Side-chain replacements in a minibinder against a bacterial DUF4154 domain-containing protein

The site on this bacterial DUF4154 domain-containing protein posed a mixed chemical problem. Methionine, valine and phenylalanine side chains lay among lysines, acidic residues and exposed backbone, so a binder had to cover nonpolar surface while accommodating polar groups. All structures and binding effects described here came from computation rather than measurement, and may be mistaken.

Target sequence: MKHILIALLSAALVLGWVQTSEAASGKDLEVLAKAVGFIQGGPTGSVPVAVLYDPGVAASSAEADAVSGLLAGGVGGGKVTLTDGGKVEIGALPATPGAVFFVTQGLGAHHGAILAKVTEVGGLTLSTDEACLLAGACVFVVKTEPSVDILVSSKAAGATNTELASAFSMMITKK

Starting binder, 63 residues: MSPEKRAALELFARLTVRRLERGGDGGPDMSPEEDDAWVRALETVETDEEEEVFLELAAELAQ

Predicted complex (target, then binder):
């Protein structure tokens, strides 16, 4: 009885830890699509998203599969619909002008290179990984649990010349 | 603008101000239903004129 109760409590703690590192959801991608719609002069309609990952990082690879799957049918549908632009290894970042990237979790070692590439092509970086925002590599990061929060990096927005509609300032957390 | 768009802008402004007050002094958190409504309302503003109306409504409500 006593050792069974201890095991159950330990399992509950482990489950709590796992829940804090979940891959992006469909709701996360929907909110990202709406945030992109607030970019002045930004992309409209179907916007292909290159999903960046490191094959050496299991969490990154798993999130890339999940996000690519969610994007296959398109996400959003208003001003901006995000679509699957393919999974891209961080060693093969495309030079497509205006490229839009989804930055998977576990890419902390590559955030500098990602920012350099997106700046070079005048593109945009999206994520649910707050570390990408804090590193200044992602323009938009969203969280939808426990409630919706749209985070914007002033550094990444400046580097990519991303200008936002005035009303959007009431809707975001700037970092 | 149409009365329907005006009402949508008013709802969006109310939800946005409510969201700004979440977790503050004396303000309750947004419910899941309120969060979902706000997400749906994010596409309400389509023109510069609608943005200006939204900003005016939000400023009034925040007083």
């Amino acid at each position: 009885m006593k050792h069974i109760l201890i095991a159950l409590l330990s399992a509950a703690l482990v489950l709590g830890w796992v829940q804090t590192s979940e891959a992006a959801s469909g709701k996360d991608l929907e909110v990202l699509a709406k945030a992109v719609g607030f970019i002045q002069g930004g992309p409209t309609g179907s916007v292909p998203v290159a999903v960046l990952y490191d094959p050496g990082v299991a969490a990154s690879s798993a999130e890339a599969d999940a996000v690519s799957g969610l994007l296959a049918g398109g996400v959003g549908g208003g001003k901006v619909t995000l679509t699957d632009g393919g999974k891209v290894e961080i060693g093969a970042l495309p030079a497509t002008p205006g490229a839009v990237f989804f930055v998977t979790q576990g890419l902390g070692a590559h955030h500098g290179a990602i920012l350099a590439k997106v700046t070079e092509v005048g593109g945009l970086t999206l994520s649910t990984d707050e570390a990408c925002l804090l590193a200044g590599a992602c323009v938009f990061v969203v969280k939808t649990e426990p409630s919706v929060d749209i985070l914007v990096s002033s550094k990444a927005a400046g580097a990519t010349n991303t200008e936002l509609a005035s009303a959007f300032s009431m809707m975001i957390t700037k970092k | 603008m149409s009365p329907e768009k005006r009402a949508a802008l008013e709802l969006f402004a109310r939800l946005t101000v409510r969201r700004l007050e979440r977790g503050g002094d004396g303000g309750p958190d947004m419910s899941p239903e309120e969060d979902d409504a706000w997400v749906r309302a994010l596409e309400t503003v389509e023109t510069d004129e609608e943005e200006e109306v939204f900003l005016e409504l939000a400023a009034e409500l925040a007083q």

In the starting model, the binder's first and third helices lay against target Ala167, Met170 and Met171. Its second helix ran across target Lys27, Val31, Lys34, Phe38, Ser147 and Val148. Each mutant was made from and compared with the template, the best design up to that point. Replacements always refer to the binder.

(1) With p.Leu20Ile/p.Leu42Met, predicted affinity increased. Ile20, in the first helix, rested on target Met170 as leucine had. Met42, in the second helix, kept the contacts with target Lys34 and Phe38 and also reached Ile150, while binder Val45 came to lie against Phe38. The longer, flexible methionine may have filled this nonpolar patch better, but neither replacement was tested alone. Both entered the template.

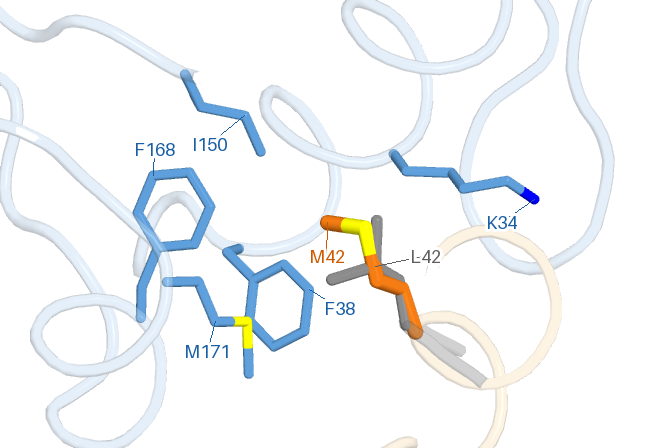
The p.Leu42Met replacement near target Lys34, Phe38 and Ile150, with the old side chain gray, the new one orange and target residues blue. In every panel, a dashed line is a polar contact in that particular model; only those that persist from model to model count as bonds in the text.

(2) The predicted effect of p.Val45Ile was positive. Valine, in the loop after the second helix, had packed against target Phe38, whereas the larger isoleucine only grazed Phe38, Lys79 and Ala167. Elsewhere, binder Arg19 gained a hydrogen bond to the backbone of target Met171. The local contacts did not explain the improvement, which may have reflected a shift in how the binder sat. Ile45 was carried forward.

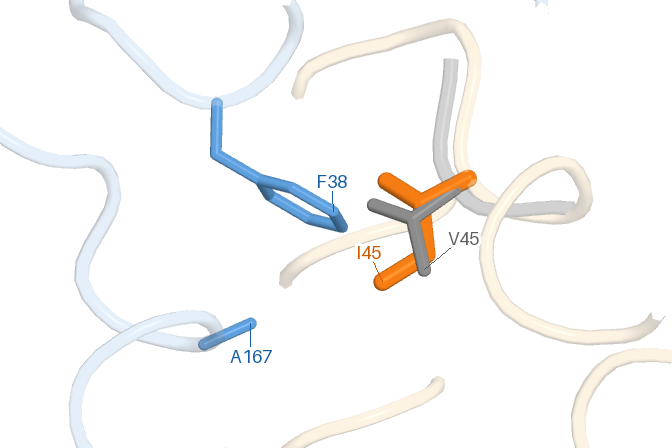
The p.Val45Ile replacement beside target Phe38 and Ala167.

(3) For p.Glu43Trp, predicted affinity decreased sharply. Glu43, in the second helix, had formed a salt bridge with target Lys34 and lain against Gly77 and Gly78, although it was close to the like charge of Glu30. Tryptophan packed against target Glu30, Lys34 and Gly76 but could not pair with the lysine's charge. Added surface apparently did not make up for the salt bridge, and the template was kept.

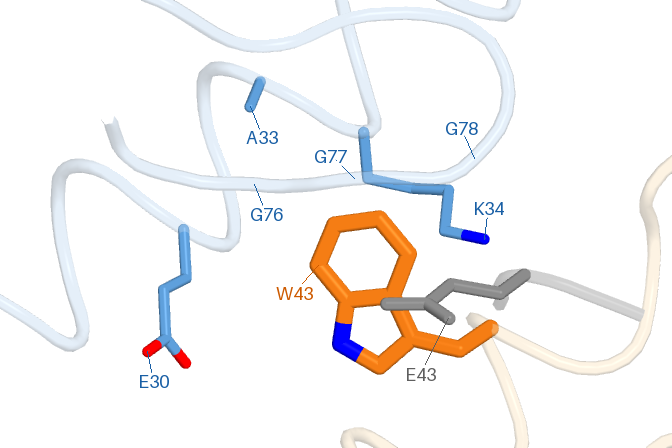
The p.Glu43Trp replacement with target Glu30, Lys34 and Gly76 to Gly78.

(4) The replacement p.Asp35Glu left predicted affinity essentially unchanged and was not adopted. Asp35, in the second helix, had formed a salt bridge with target Lys27, packed against Ser147 and Val148, and hydrogen-bonded to the Val148 backbone. The longer glutamate kept all of these except the salt bridge, which therefore seemed dispensable.

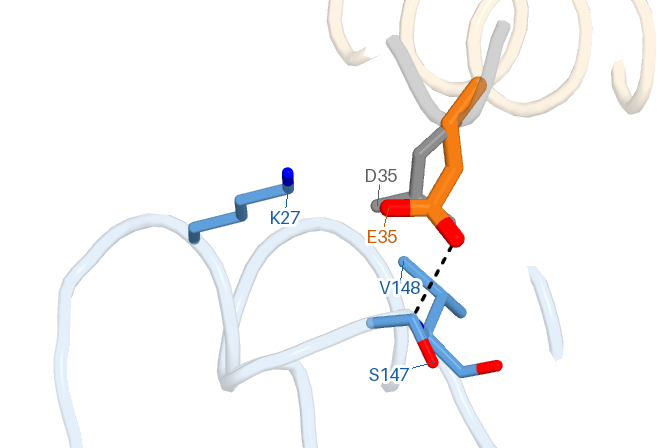
The p.Asp35Glu replacement near target Lys27, Ser147 and Val148.

(5) The pair p.Phe12His/p.Glu51Ala had a strongly negative predicted effect and was discarded. His12, in the first helix, still touched target Met171, though with a more polar ring. Glu51, in the third helix, had hydrogen-bonded to the backbone of target Ser166 and Ala167, whereas alanine merely brushed Ala167. Losing these bonds was a plausible cause, but the histidine may also have contributed.

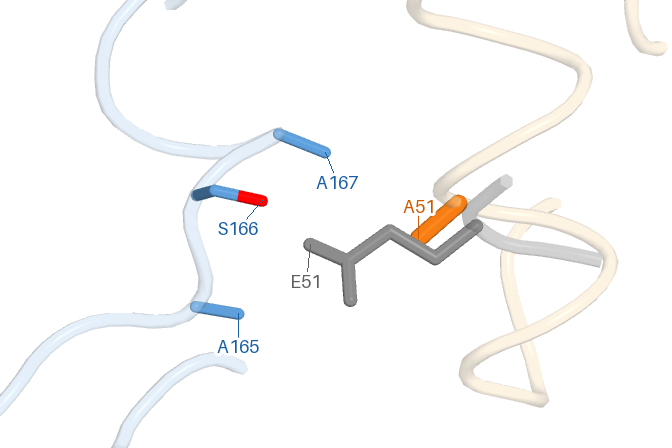
The p.Glu51Ala replacement beside target Ala165, Ser166 and Ala167.

(6) Combining p.Asp35Glu/p.Glu43Asp had a neutral predicted effect. Glu35 again held target Ser147 and Val148 without pairing with Lys27. The shorter Asp43 gave up packing against target Lys34, Gly77 and Gly78, but kept the Lys34 salt bridge and no longer approached Glu30. Charge thus appeared to matter more than reach at position 43. The template stayed the same.

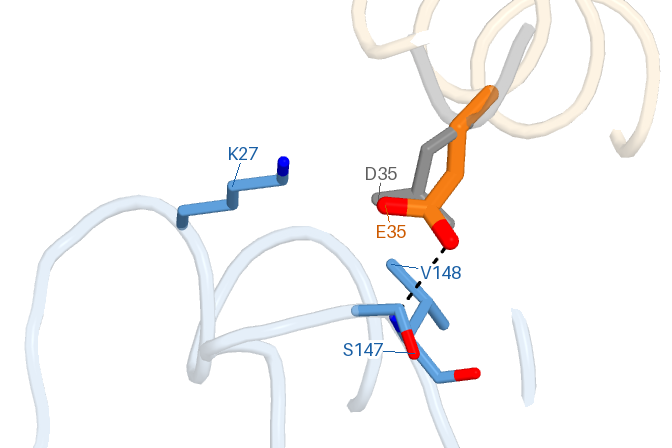
The p.Asp35Glu replacement of this double mutant, with target Lys27, Ser147 and Val148.

(7) With p.Arg40Asp/p.Glu43Asp, predicted affinity barely moved, and neither replacement was retained. Arg40, in the second helix, had made only glancing contact with target Lys34, and aspartate there placed a negative charge near target Glu30. Asp43 packed against Lys34 and preserved the salt bridge. Either the new repulsion was minor, or it was offset by withdrawing the charge at position 43 from Glu30.

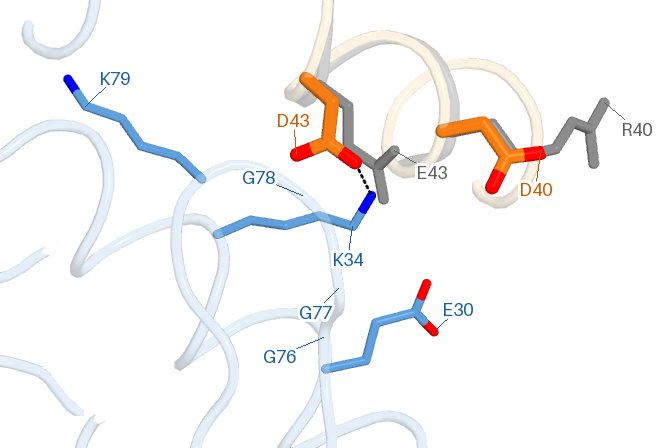
The p.Arg40Asp/p.Glu43Asp replacements near target Glu30, Lys34 and Gly76 to Lys79.

(8) Introducing p.Leu55Phe caused a large decrease in predicted affinity. Leucine, in the third helix, had rested on target Ala167, and phenylalanine spread onto Ser166 and Met170 as well. However, binder Arg19 lost its hydrogen bond to target Met171, and binder Glu43 left target Gly78. The rigid ring may have been too bulky to fit without disturbing the rest of the interface. Leu55 was kept.

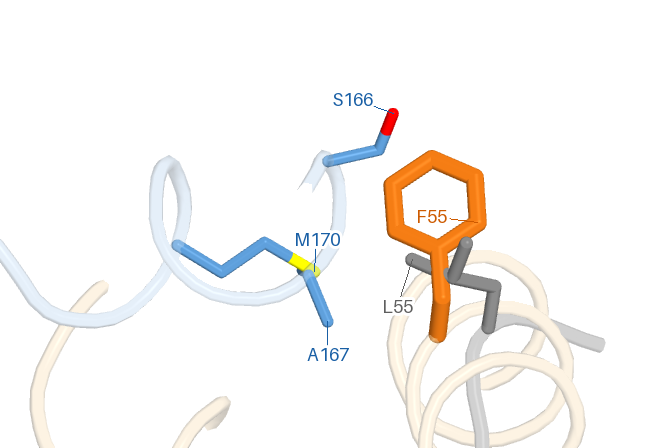
The p.Leu55Phe replacement against target Ser166, Ala167 and Met170.

(9) The predicted effect of p.Pro28Ala/p.Glu43Met was markedly negative. Pro28, in the loop before the second helix, had packed against target Asp149 and made a backbone hydrogen bond to Ser147, whereas alanine scarcely reached Ser147. Met43 lay against target Glu30, Val31 and Lys34 and made a backbone hydrogen bond to Lys34, but the salt bridge was gone. The result was consistent with a need for an acid at position 43, although a cost from losing proline could not be excluded. Neither replacement was kept.

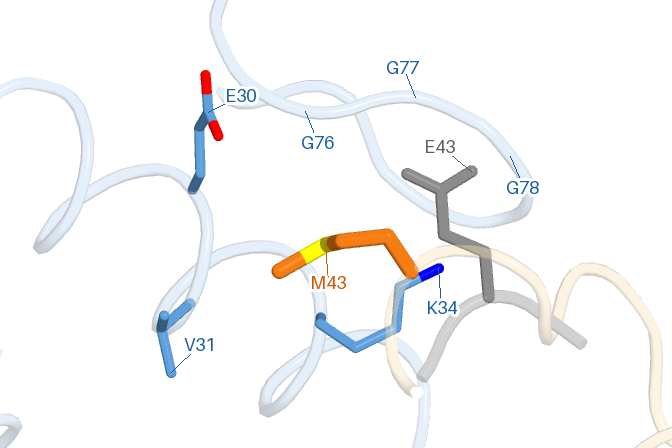
The p.Glu43Met replacement with target Glu30, Val31 and Lys34.

(10) Predicted affinity for p.Ile20Val/p.Asp35Gly decreased steeply, and the pair was dropped. The smaller Val20 only skimmed target Met170. Gly35 retained a faint contact with target Val148 but lost the hydrogen bond, the Ser147 contact and the Lys27 salt bridge. Glycine also tends to destabilize helices. A new salt bridge between binder Arg19 and target Asp149 evidently did not compensate, and the loss could not be assigned to either replacement alone.

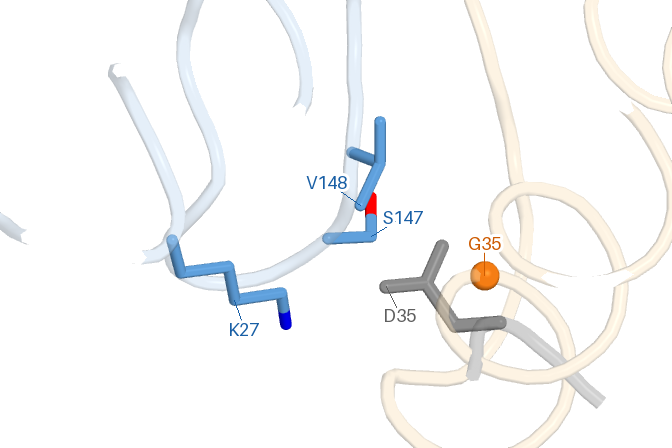
The p.Asp35Gly replacement near target Lys27, Ser147 and Val148.

(11) The mutant p.Arg19Trp showed little change in predicted affinity. Arginine, in the first helix, had hydrogen-bonded to the backbone of target Val148 and Met171. Tryptophan, which can donate a hydrogen bond from its ring nitrogen, kept the bond to Val148 and packed against target Met171 and Ile172. Nonpolar contact seemed to substitute for the lost bond, without net benefit, so Arg19 remained.

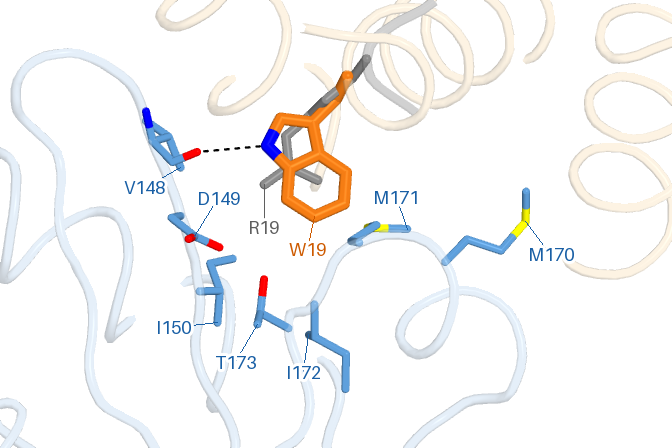
The p.Arg19Trp replacement among target Val148, Met171 and Ile172.

(12) For p.Glu51Phe, the predicted effect was strongly negative, and the template was retained. No reliable bound arrangement was obtained, so the new contacts could not be described. A phenyl ring could not have reproduced the glutamate's hydrogen bonds to the backbone of target Ser166 and Ala167, which offered a likely explanation.

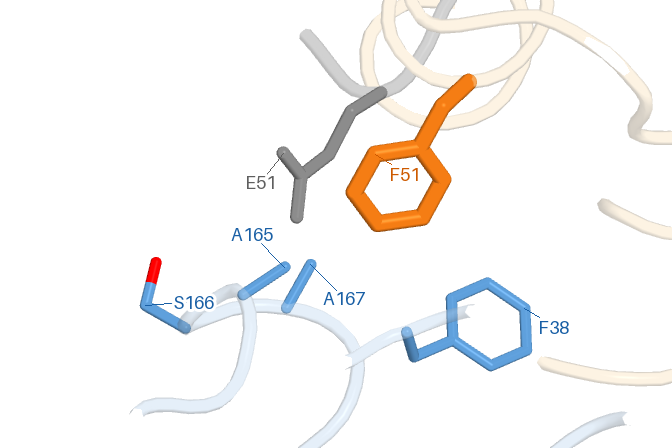
The p.Glu51Phe replacement with target Phe38, Ala165, Ser166 and Ala167.

(13) With p.Glu51Trp, predicted affinity decreased greatly. The binder's placement was again uncertain. Backbone NH groups near the start of a helix, where target Ser166 and Ala167 lay, generally favor an acceptor such as a carboxylate. Tryptophan offered bulk and a donor instead, and was not adopted.

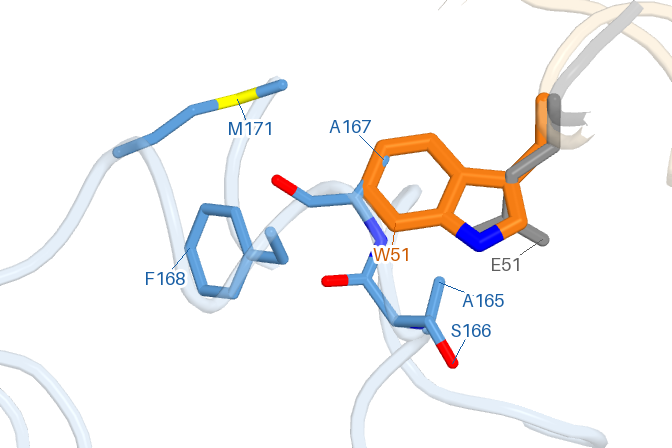
The p.Glu51Trp mutant laid onto the template's pose, near target Ser166, Ala167 and Phe168.

(14) The replacement p.Asp35His produced a large decrease in predicted affinity and was set aside. The complex could not be modelled with confidence. Because glutamate had been tolerated without the salt bridge to target Lys27, losing that pairing was an unlikely sole cause. More probably, the imidazole could not match an acid's fit against target Ser147 and the Val148 backbone.

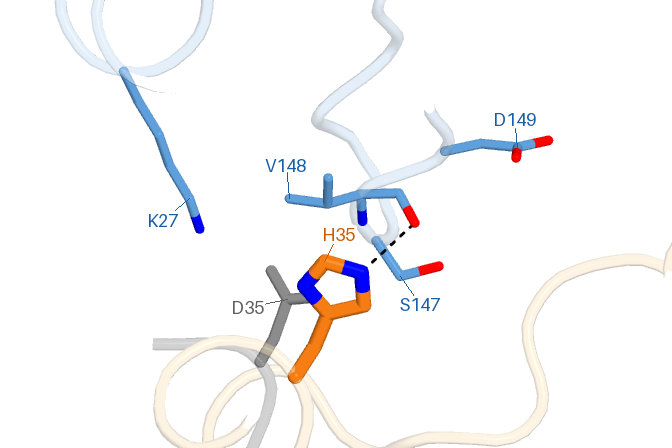
The p.Asp35His replacement near target Lys27, Ser147, Val148 and Asp149.

(15) The charge reversal p.Glu43Arg had a severely negative predicted effect. Arginine hardly touched target Lys34, and the salt bridge and the contacts with Gly77 and Gly78 disappeared. Binder Trp38 also lost contact with target Ile150. Although a cation might have suited target Glu30, the lysine appeared to dictate the preferred charge. Glu43 was retained.

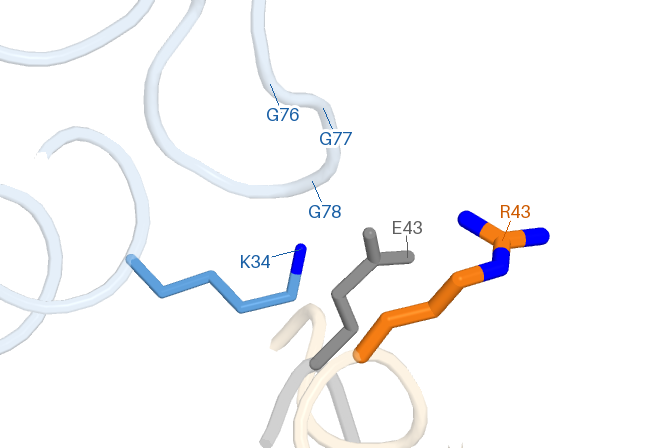
The p.Glu43Arg replacement with target Lys34 and Gly76 to Gly78.

(16) For p.Glu43Val, predicted affinity decreased substantially, leaving the template in place. Valine packed against target Lys34, Gly77 and Gly78 just as glutamate had, but formed no salt bridge. Aspartate had been tolerated without the glycine contacts, so the comparison pointed to the charge pair as this position's main contribution. Valine's poor helix propensity may have added to the loss.

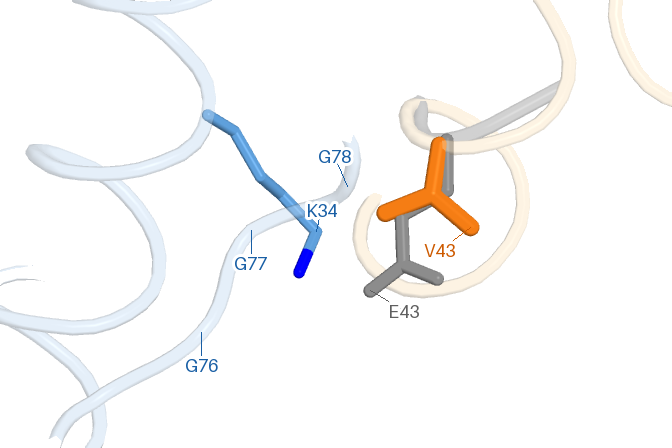
The p.Glu43Val replacement against target Lys34, Gly77 and Gly78.

(17) The predicted effect of p.Glu51Lys was large and negative, and the replacement was not kept. No dependable model of the complex emerged. Like the alanine, phenylalanine and tryptophan side chains, lysine could not accept hydrogen bonds from the backbone of target Ser166 and Ala167. Its positive charge was also probably ill suited to the start of a helix.

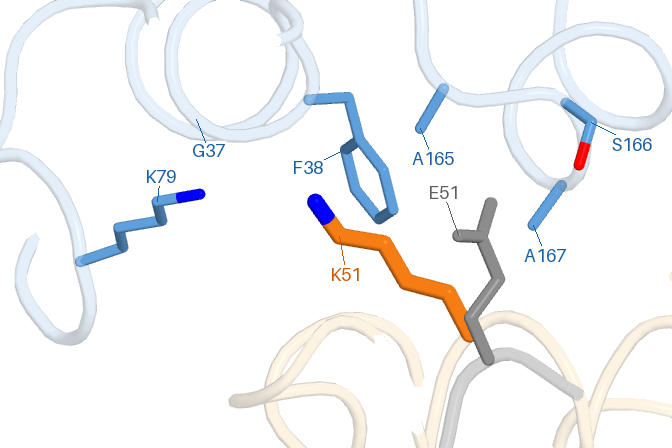
The p.Glu51Lys replacement with target Phe38, Lys79, Ser166 and Ala167.

(18) With p.Gly27Ala, predicted affinity stayed about level. Glycine, in the loop between the first two helices, had only brushed target Asp149, and alanine made no lasting contact with the target. Neighboring binder Pro28 lost its backbone hydrogen bond to target Ser147, while binder Glu43 and Ile45 gained hydrogen bonds to target Lys79. The position seemed peripheral, and glycine was left in place.

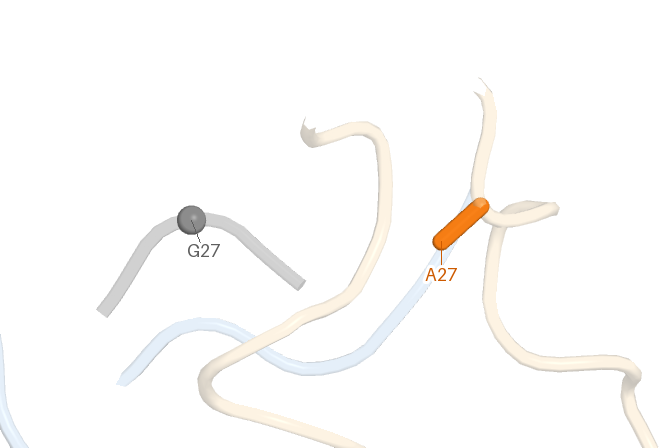
The p.Gly27Ala replacement, with the template laid onto the new pose and no target residue close enough to be drawn.

The best design was mutant 2, which carried p.Leu20Ile/p.Leu42Met/p.Val45Ile. Its predicted affinity was far higher than that of the starting binder, and its interface was modelled with confidence.

Final binder: MSPEKRAALELFARLTVRRIERGGDGGPDMSPEEDDAWVRAMETIETDEEEEVFLELAAELAQ

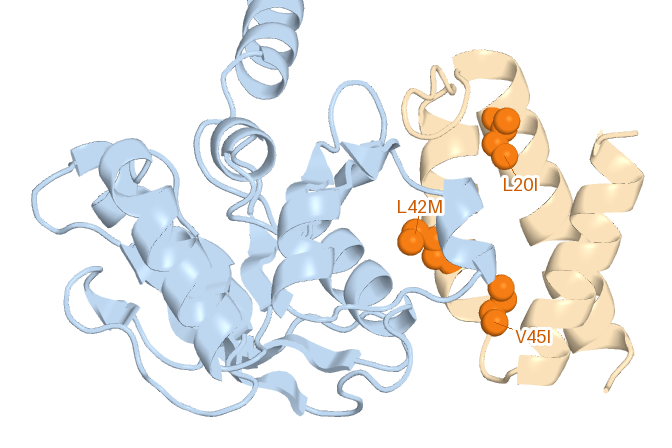
The whole final complex, with the target pale blue, the binder pale orange and the side chains that differed from the start shown as orange spheres.

Overall, the predictions favored a nonpolar interface held by well-placed acids. Binder Phe12, Thr16, Ile20, Phe54, Leu55 and Ala58 covered target Ala167, Met170 and Met171, while binder Trp38, Val39 and Met42 covered target Val31, Lys34, Phe38, Val148 and Ile150. Several of these positions were never varied. The gains came from modest exchanges among nonpolar side chains, giving Ile20 together with Met42, and then Ile45.

Among the binder's polar positions, the predictions favored glutamate at 51 for the backbone of target Ser166 and Ala167, either acid at 43 for target Lys34, and either acid at 35 for target Ser147 and Val148. Position 19 accepted arginine or tryptophan, both able to hydrogen-bond to the target's Val148 backbone, and positions 27 and 40 tolerated the changes tried. The changes to avoid, by these predictions, were neutral or basic side chains in place of the acids at 35, 43 and 51, and an aromatic ring at 55, even where the new residue touched more of the target.